Mutating a nanobody against a PTS EIIA type-4 domain

The target was the PTS EIIA type-4 domain-containing protein of Caldithrix abyssi.

Target sequence: MAAIGIVITHGNLAREMIETTQKFVDAKKDMYVFSNQKEALATITHEVVCLCEEHRKSTVFIFTDLVGGSCWQAAFRVKKEHHDVKILGGVNLPMLISFAMNRERLKGDELLHKVLEDGQKAIRVIE

Starting nanobody, numbered sequentially along the chain: EVQLVESGGGVVQPGGSLRLSCVASRIDLGSYYVAWYRQTPGNQRDWLATISTKGKTHYADSVKGRFTVSRDNAKNTVYLQMNSLRPEDTALYYCRDVNTGYWGQGTLVTVSS

The predicted pose of the binder on its target:
Amino acid sequence: MAAIGIVITHGNLAREMIETTQKFVDAKKDMYVFSNQKEALATITHEVVCLCEEHRKSTVFIFTDLVGGSCWQAAFRVKKEHHDVKILGGVNLPMLISFAMNRERLKGDELLHKVLEDGQKAIRVIE
Amino acid sequence: EVQLVESGGGVVQPGGSLRLSCVASRIDLGSYYVAWYRQTPGNQRDWLATISTKGKTHYADSVKGRFTVSRDNAKNTVYLQMNSLRPEDTALYYCRDVNTGYWGQGTLVTVSS
């Protein structure tokens, strides 16, 4: 089964990142968006657990904005119930594009490493 | 722009029923997960129910057995049937597209005698 993606961020960041990713690749299928702006941490955690239970045959990727922040804490609580969840903090557009492009062809740790690598190599300094 | 519009709110006596509708523009709701929430003043939005693309439903314990979420893809509409309403159900009710994060503007439900 292809991996599913969940994006949990502050404010409207997750929504805007998915909309931007959609301009390059289909990023709305099997992608789910949450924000701590309107919902409590516990509510987000519960909804995400329900998604994990519905998609038991898929590897679940959770992308968060800040490592250690509230969105990260929600993802960590989900991982306590669903140990196979992959959590990536510090999400950027290349990570989401890479995930959407590769999630049907790559699985598990291979997909994780590809997404992480693509996200990291997009960070450049120009002198 | 994705636009979600809730309707069907109003004033109803305790024990009564209402059916809320969520209609979308610019997207096919049949391709997305849709969830219902409610909000009272001073509080964050409480999740009530979700319907998947395949029609599977999930409910918060507080509304299980009283509320039913359903969809009519031909009308691009998701419904929340609310039965046995209580004063505690008084709130603004919102639908949300779970795949993109867009919210509607809300419809007010008031349960009072």
């Amino acid at each position: 089964m292809a991996a599913i993606g969940i994006v949990i961020t502050h404010g409207n960041l997750a929504r805007e990142m998915i909309e931007t990713t959609q301009k390059f690749v289909d990023a709305k299928k099997d992608m789910y968006v949450f924000s701590n702006q309107k919902e409590a941490l516990a509510t987000i955690t519960h909804e995400v657990v329900c998604l994990c239970e519905e998609h038991r045959k898929s590897t679940v990727f959770i992308f968060t904005d800040l490592v250690g922040g509230s969105c990260w804490q929600a993802a960590f609580r989900v991982k306590k119930e669903h140990h196979d969840v992959k959590i990536l903090g510090g999400v950027n557009l290349p990570m989401l594009i890479s995930f959407a492009m590769n999630r049907e062809r790559l699985k598990g740790d291979e997909l994780l490493h590809k997404v992480l690598e693509d996200g990291q190599k997009a960070i450049r300094v120009i002198e | 722009e994705v636009q979600l519009v809730e309707s069907g709110g109003g004033v109803v006596q305790p024990g009564g029923s209402l059916r809320l509708s969520c209609v979308a523009s610019r997207i096919d709701l049949g391709s997305y997960y849709v969830a219902w929430y409610r909000q009272t003043p001073g509080n964050q939005r409480d999740w009530l129910a979700t319907i998947s693309t395949k029609g599977k439903t999930h409910y918060a314990d507080s509304v299980k057995g009283r509320f039913t979420v359903s969809r009519d893809n031909a009308k691009n509409t998701v419904y929340l049937q609310m039965n046995s309403l209580r004063p505690e159900d008084t709130a603004l009710y919102y639908c949300r597209d779970v795949n993109t994060g867009y919210w509607g503007q809300g419809t007010l439900v008031t349960v009072s005698s």

Every structure and every effect on binding described here came from a computational prediction, not from measurement.

The first candidate, Ser52Asn/Lys56Arg/His58Tyr, was expected to be a stronger binder than the starting nanobody. All three positions lay in CDR2, near the target's helical residue Glu54. Ser52 and His58 had each formed a hydrogen bond with this glutamate, and Asn52 and Tyr58 kept those bonds while also resting against it. Lys56 had only grazed it, and Arg56 made no lasting contact. A closer fit around Glu54 probably explained the improvement, and this candidate became the parent sequence.

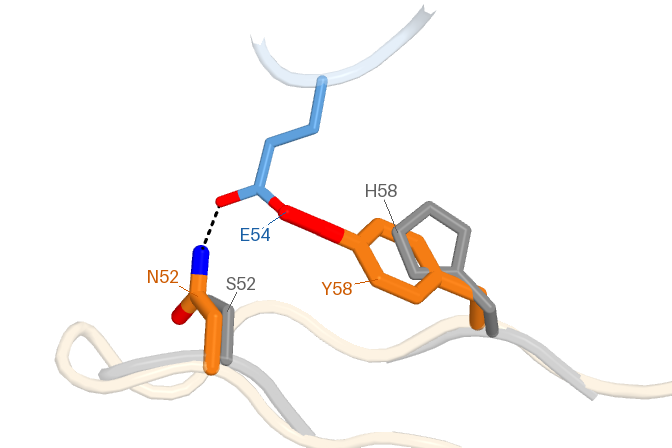
His58Tyr and Ser52Asn beside target Glu54, with old side chains in gray, new ones in orange and target residues in blue. Dashes in these pictures mark polar contacts in a single prediction; the discussion ignores those that don't recur across predictions.

Asn52Arg/Val98Phe/Thr100Arg brought a large predicted loss, and the model could not place the nanobody reliably. In the parent, CDR3 residue Val98 lay against Tyr32 and Phe34 of a target strand and made a backbone hydrogen bond with Val33 between them. A phenyl ring may have crowded this pairing. The arginines also replaced Asn52's contact with target Glu54 and put positive charge where Thr100 had met target Lys28. The parent was kept.

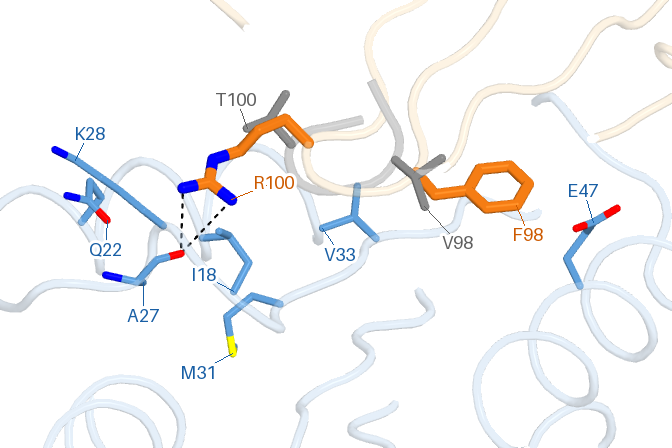
Val98Phe and Thr100Arg near target Lys28, Met31 and Val33.

Tyr32Glu/Asn99Ser/Tyr102Pro was far less likely to bind, by the model, and had no dependable binding geometry. The nanobody's Tyr32, in CDR1, had leaned on target Lys28. In CDR3, Asn99 had hydrogen bonded to the backbone of target Lys28 and Met31, and Tyr102 had covered the helical residues Arg15 and Glu19, bonding to the latter. Serine may have been too short to stand in for asparagine, and proline offered neither an aromatic face nor a hydrogen bond donor.

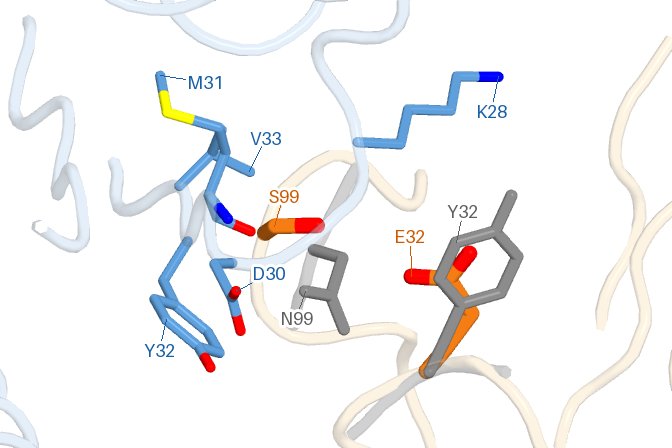
Asn99Ser and Tyr32Glu, laid onto the parent's pose, near target Lys28, Met31 and Tyr32.

Tyr32Leu/Thr57Gly/Thr100Leu gave a predicted gain. Both leucines lay against target Lys28, as their predecessors had, and may have suited the hydrocarbon stem of that lysine better. Position 57, in CDR2, had no stable target contact before or after. Elsewhere, the nanobody's Arg56 gained a salt bridge with Glu54, and its Trp47 and Tyr58 reached target Cys50, while its Tyr33 lost hydrogen bonds to target Tyr32 and Glu54. No single mutation could be credited, and all three were carried into the new parent sequence.

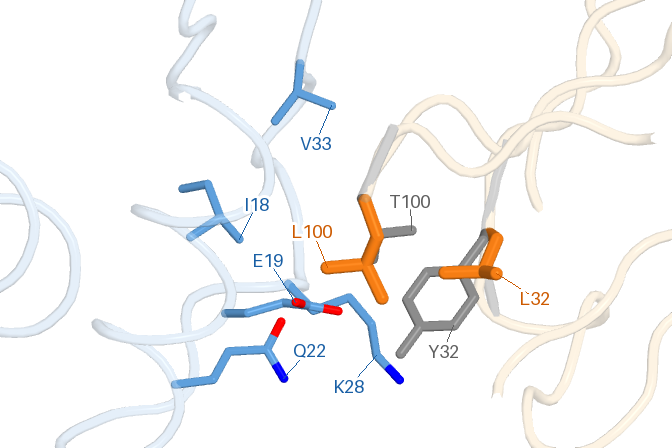
Thr100Leu and Tyr32Leu near target Ile18, Glu19 and Lys28.

Leu32Ile/Asn99Asp/Tyr102Glu was predicted to be very harmful, leaving the complex without a trustworthy structure. Isoleucine was a modest change beside target Lys28. Aspartate, however, lacked the amide with which Asn99 could donate hydrogen bonds to the target backbone, and Glu102 replaced a partner of target Glu19 with a like charge. Either acid could have been responsible.

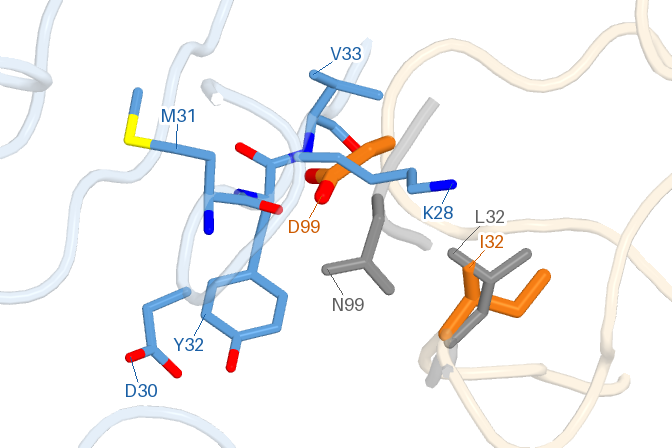
Asn99Asp and Leu32Ile, laid onto the parent's pose, near target Lys28, Asp30 and Met31.

Ser31Pro/Leu32Ile/Asn99Tyr was predicted to be harmless but no improvement, so the parent stayed. In CDR1, Pro31 met target Lys28 more fully than serine had, and Ile32 kept that contact. Tyr99 gave up asparagine's bonds to the target backbone, instead lying against Ile18, Ala27 and Lys28 and hydrogen bonding to Gln22. The nanobody's Leu100 traded Lys28 for Ile18, Glu19 and a backbone bond to Arg15. The Asn99 bonds thus appeared replaceable when other contacts compensated.

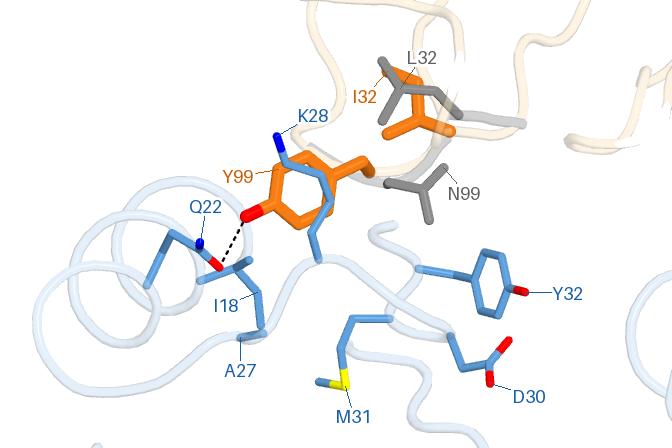
Asn99Tyr and Leu32Ile near target Ile18, Gln22, Ala27 and Lys28.

With Tyr33Phe/Gly101Leu/Tyr102Phe, the nanobody was expected to be a much weaker binder, and its placement was uncertain. CDR1 residue Tyr33 had rested on target Tyr32 and Leu51 and hydrogen bonded to His55. The phenylalanines kept the rings but removed the hydroxyls available to target His55 and Glu19. Leucine also added bulk in CDR3, where Gly101 had just skirted target Arg15 and Val33. Lost bonds and crowding were both plausible causes.

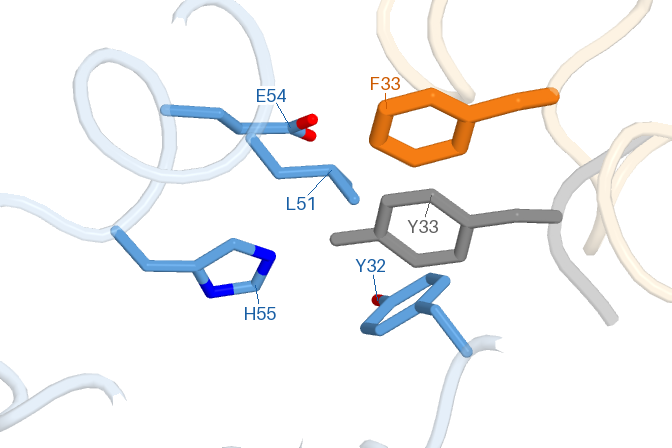
Tyr33Phe near target Tyr32, Leu51, Glu54 and His55.

Thr50Gly/Asn52Asp/Arg96Phe was far inferior by the score and yielded no convincing complex. Arg96, in CDR3, had bonded to the backbone of target Val33, lain against Phe34 and formed a salt bridge with Glu47. Phenylalanine could supply neither polar interaction. The nanobody's Thr50 and Asn52 had only brushed target Glu47 and Glu54, respectively, but Asp52 added negative charge near an acidic helix.

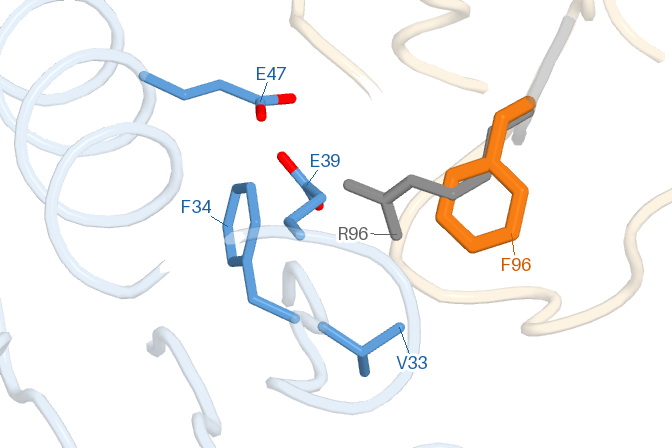
Arg96Phe, laid onto the parent's pose, near target Val33, Phe34, Glu39 and Glu47.

For Ser31Lys/Asn99Tyr/Leu100Lys, the predicted loss was large, and the model settled on no clear arrangement. Tyr99 had been tolerated in different company, which cast suspicion on the lysines. Both replaced residues that touched target Lys28, Ser31 lightly and Leu100 more fully, so charge repulsion was a reasonable inference.

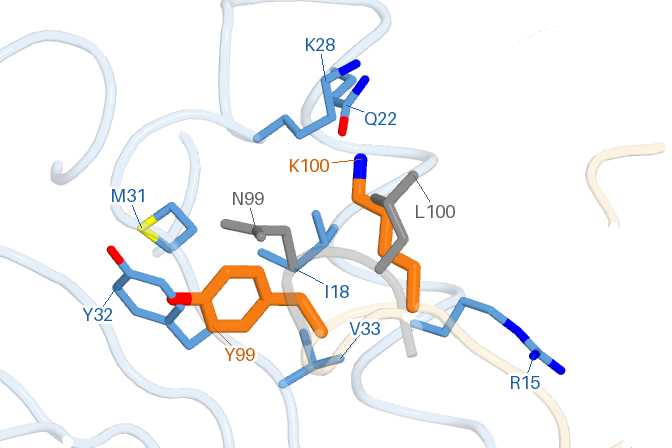
Asn99Tyr and Leu100Lys, laid onto the parent's pose, near target Arg15, Ile18 and Lys28.

Asn99Tyr/Leu100Glu/Tyr102Glu was much less likely to bind, by the model, which could not dock it with confidence. Glu100 might have complemented target Lys28, but it removed a nonpolar contact, and Glu102 removed the ring that covered Arg15 and Glu19. Two acids near target Glu19 may have outweighed any attraction.

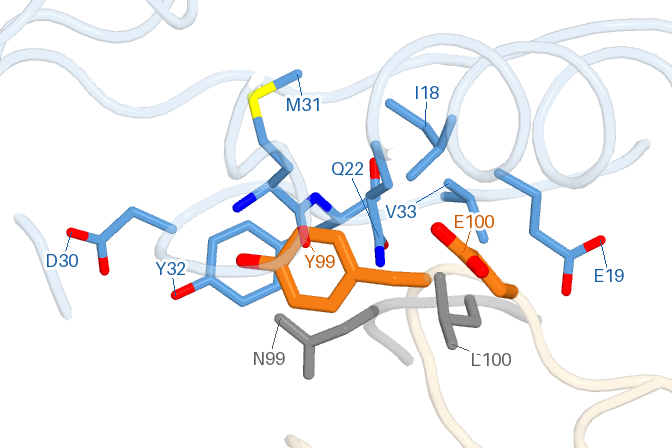
Asn99Tyr and Leu100Glu, laid onto the parent's pose, near target Ile18, Glu19 and Gln22.

Tyr33Ser/Leu100Tyr/Tyr102Gln produced a large predicted loss. Tyr100 kept the contact with target Lys28 and added Ile18, but Ser33 hardly reached target Tyr32 and lost Leu51 and His55. Gln102 still hydrogen bonded to target Glu19 without lying across it or Arg15, and the nanobody's Arg96 lost contact with Phe34. The tyrosine rings at 33 and 102 therefore seemed to contribute as well as their hydroxyls.

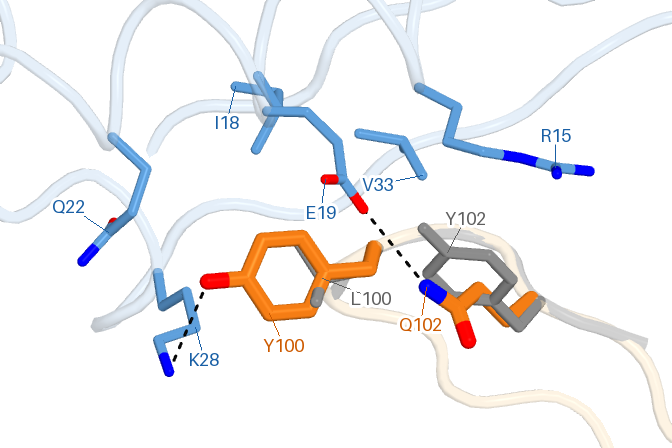
Leu100Tyr and Tyr102Gln near target Arg15, Ile18, Glu19 and Lys28.

Ser31Arg/Gly101Leu/Tyr102Asn was expected to be a far weaker binder and had no well-defined position on the target. Arg31 brought positive charge toward target Lys28, Leu101 put bulk where glycine had passed close to Arg15 and Val33, and Asn102 removed the aromatic cover over Arg15 and Glu19. These possible costs could not be separated.

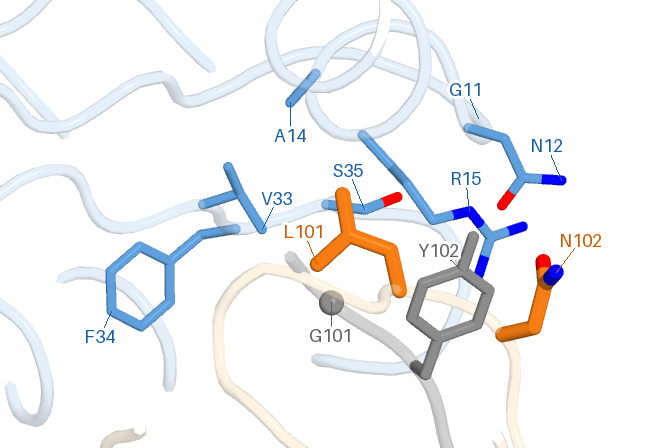
Tyr102Asn and Gly101Leu, laid onto the parent's pose, near target Arg15, Val33 and Phe34.

Leu32Tyr/Asn52Ser/Leu100Arg was inferior to the parent by the score. The first two mutations restored starting residues: Tyr32 still met target Lys28, while Ser52 lost asparagine's faint contact with Glu54. Arg100 left target Lys28 and formed a salt bridge with Glu19. That new ion pair apparently did not make up for what the three mutations removed.

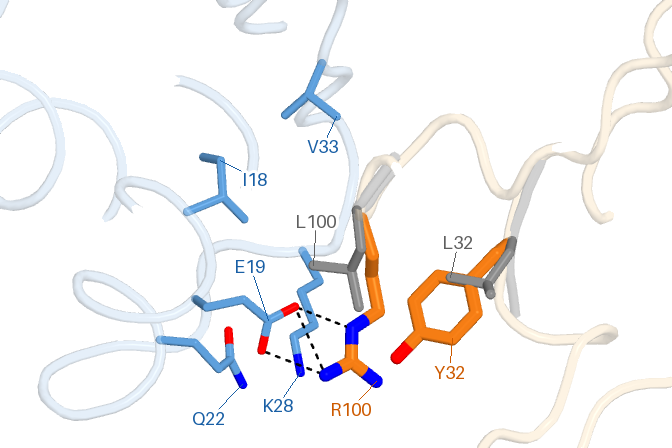
Leu100Arg and Leu32Tyr near target Glu19 and Lys28.

Leu32Asp/Arg96Met/Asn99Gln was predicted to be strongly harmful, with no reliable model of the complex. Methionine approached arginine in length but could not replace its bonds to target Glu47 and the Val33 backbone. Asp32 removed a nonpolar partner of target Lys28, and the longer Gln99 may have misplaced the amide that had bonded to the target backbone.

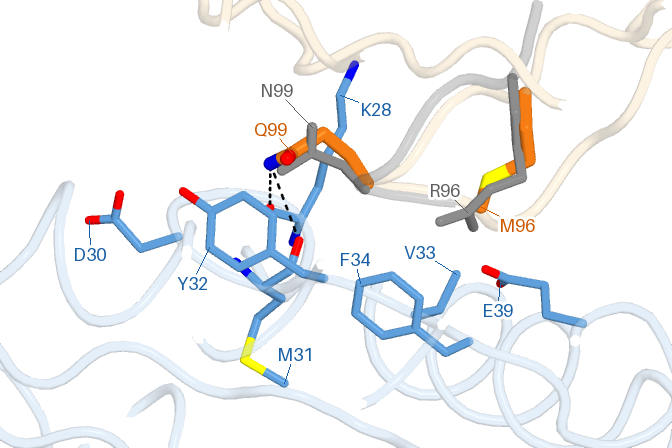
Asn99Gln and Arg96Met near target Lys28, Met31, Val33 and Phe34.

Ser31Gly/Tyr33Asn/Asn52Ser led to a predicted loss. Asn33 kept contact with target Tyr32 but not Leu51 or His55, and the nanobody's Trp47 and Tyr58 lost their hold on Cys50. Gly31 gave up a marginal contact with target Lys28, and Ser52, like asparagine, only grazed Glu54. A looser fit along the target helix was the likeliest explanation.

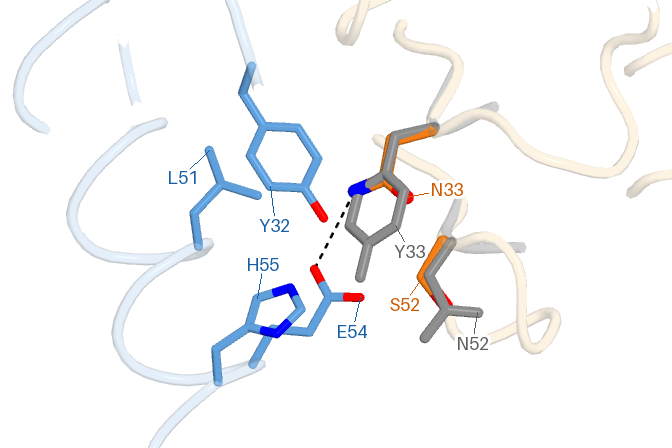
Tyr33Asn and Asn52Ser near target Tyr32, Leu51, Glu54 and His55.

Tyr33Leu/Val98Lys/Leu100Val was less likely to bind, by the model. Lys98 preserved the backbone pairing with target Val33 and added a salt bridge to Glu47, while Val100 touched Arg15 and Glu19 as well as Lys28. However, Leu33 lost target Leu51 and His55, Lys98 lost target Tyr32, and the nanobody's Arg96 lost Val33 and Phe34. The lysine may have displaced that arginine rather than reinforced it.

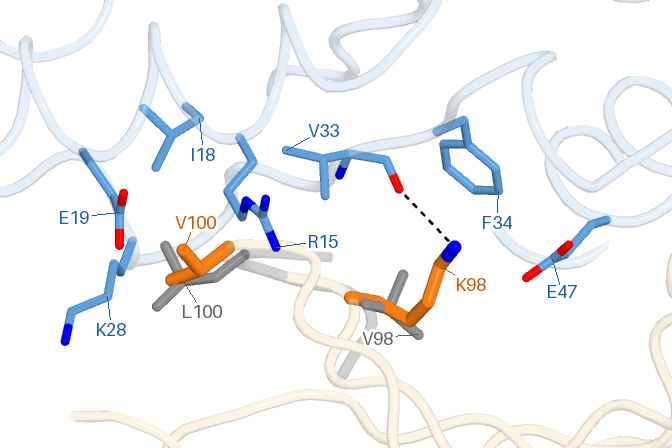
Val98Lys and Leu100Val near target Lys28, Val33, Phe34 and Glu47.

Ser31Thr/Arg56Asn/Tyr102Trp left predicted binding about unchanged and was not adopted. Trp102 reproduced tyrosine's contacts with target Arg15 and Glu19, including the hydrogen bond, presumably through its ring NH. Asn56 lost the salt bridge to target Glu54, but Asn52 gained a hydrogen bond there and Thr31 gained one to Lys28, which may have balanced the loss.

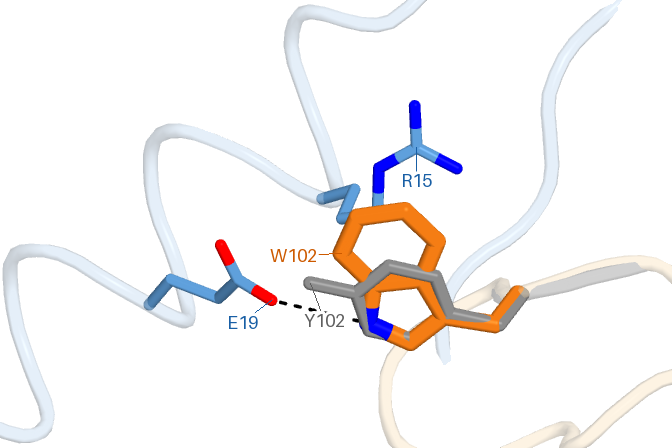
Tyr102Trp beside target Arg15 and Glu19.

The best design was therefore the parent carrying Tyr32Leu/Ser52Asn/Lys56Arg/Thr57Gly/His58Tyr/Thr100Leu. It was expected to be a much stronger binder than the starting nanobody, and its interface was modelled with confidence.

Its sequence was: EVQLVESGGGVVQPGGSLRLSCVASRIDLGSLYVAWYRQTPGNQRDWLATINTKGRGYYADSVKGRFTVSRDNAKNTVYLQMNSLRPEDTALYYCRDVNLGYWGQGTLVTVSS

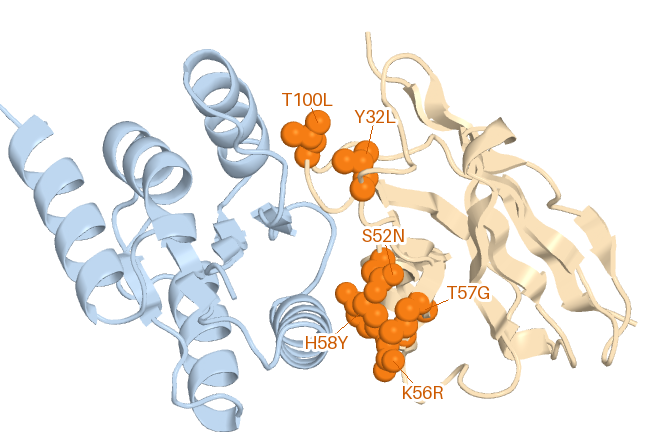
The whole final complex, with the target pale blue, the nanobody pale orange and side chains that differ from the start as orange spheres.

The predictions favored a CDR3 anchored to the target strand at Tyr32 to Phe34, with compact Val98 pairing to its backbone and Arg96 also reaching target Glu47. They favored aromatic hydrogen bond donors at two nanobody positions: tyrosine at 33, facing target Leu51 and His55, and tyrosine or tryptophan at 102, facing Arg15 and Glu19. Aliphatic side chains at 32 and 100 suited target Lys28, and position 99 accepted asparagine or, in one combination, tyrosine. Around target Glu54, the preferred design used Tyr58 and Arg56, though the arginine appeared replaceable. Framework residues Tyr37, Gln44, Arg45, Trp47 and Trp103 covered the target's Lys38 to Ala40 loop and adjoining helix, and were never mutated.

The predictions disfavored candidates that replaced Tyr33 or Arg96, removed the ring or donor at 102, enlarged Val98 or Gly101, or put charged residues at 31, 32, 99 or 100. Because every candidate combined three mutations, these preferences remained inferences rather than isolated effects.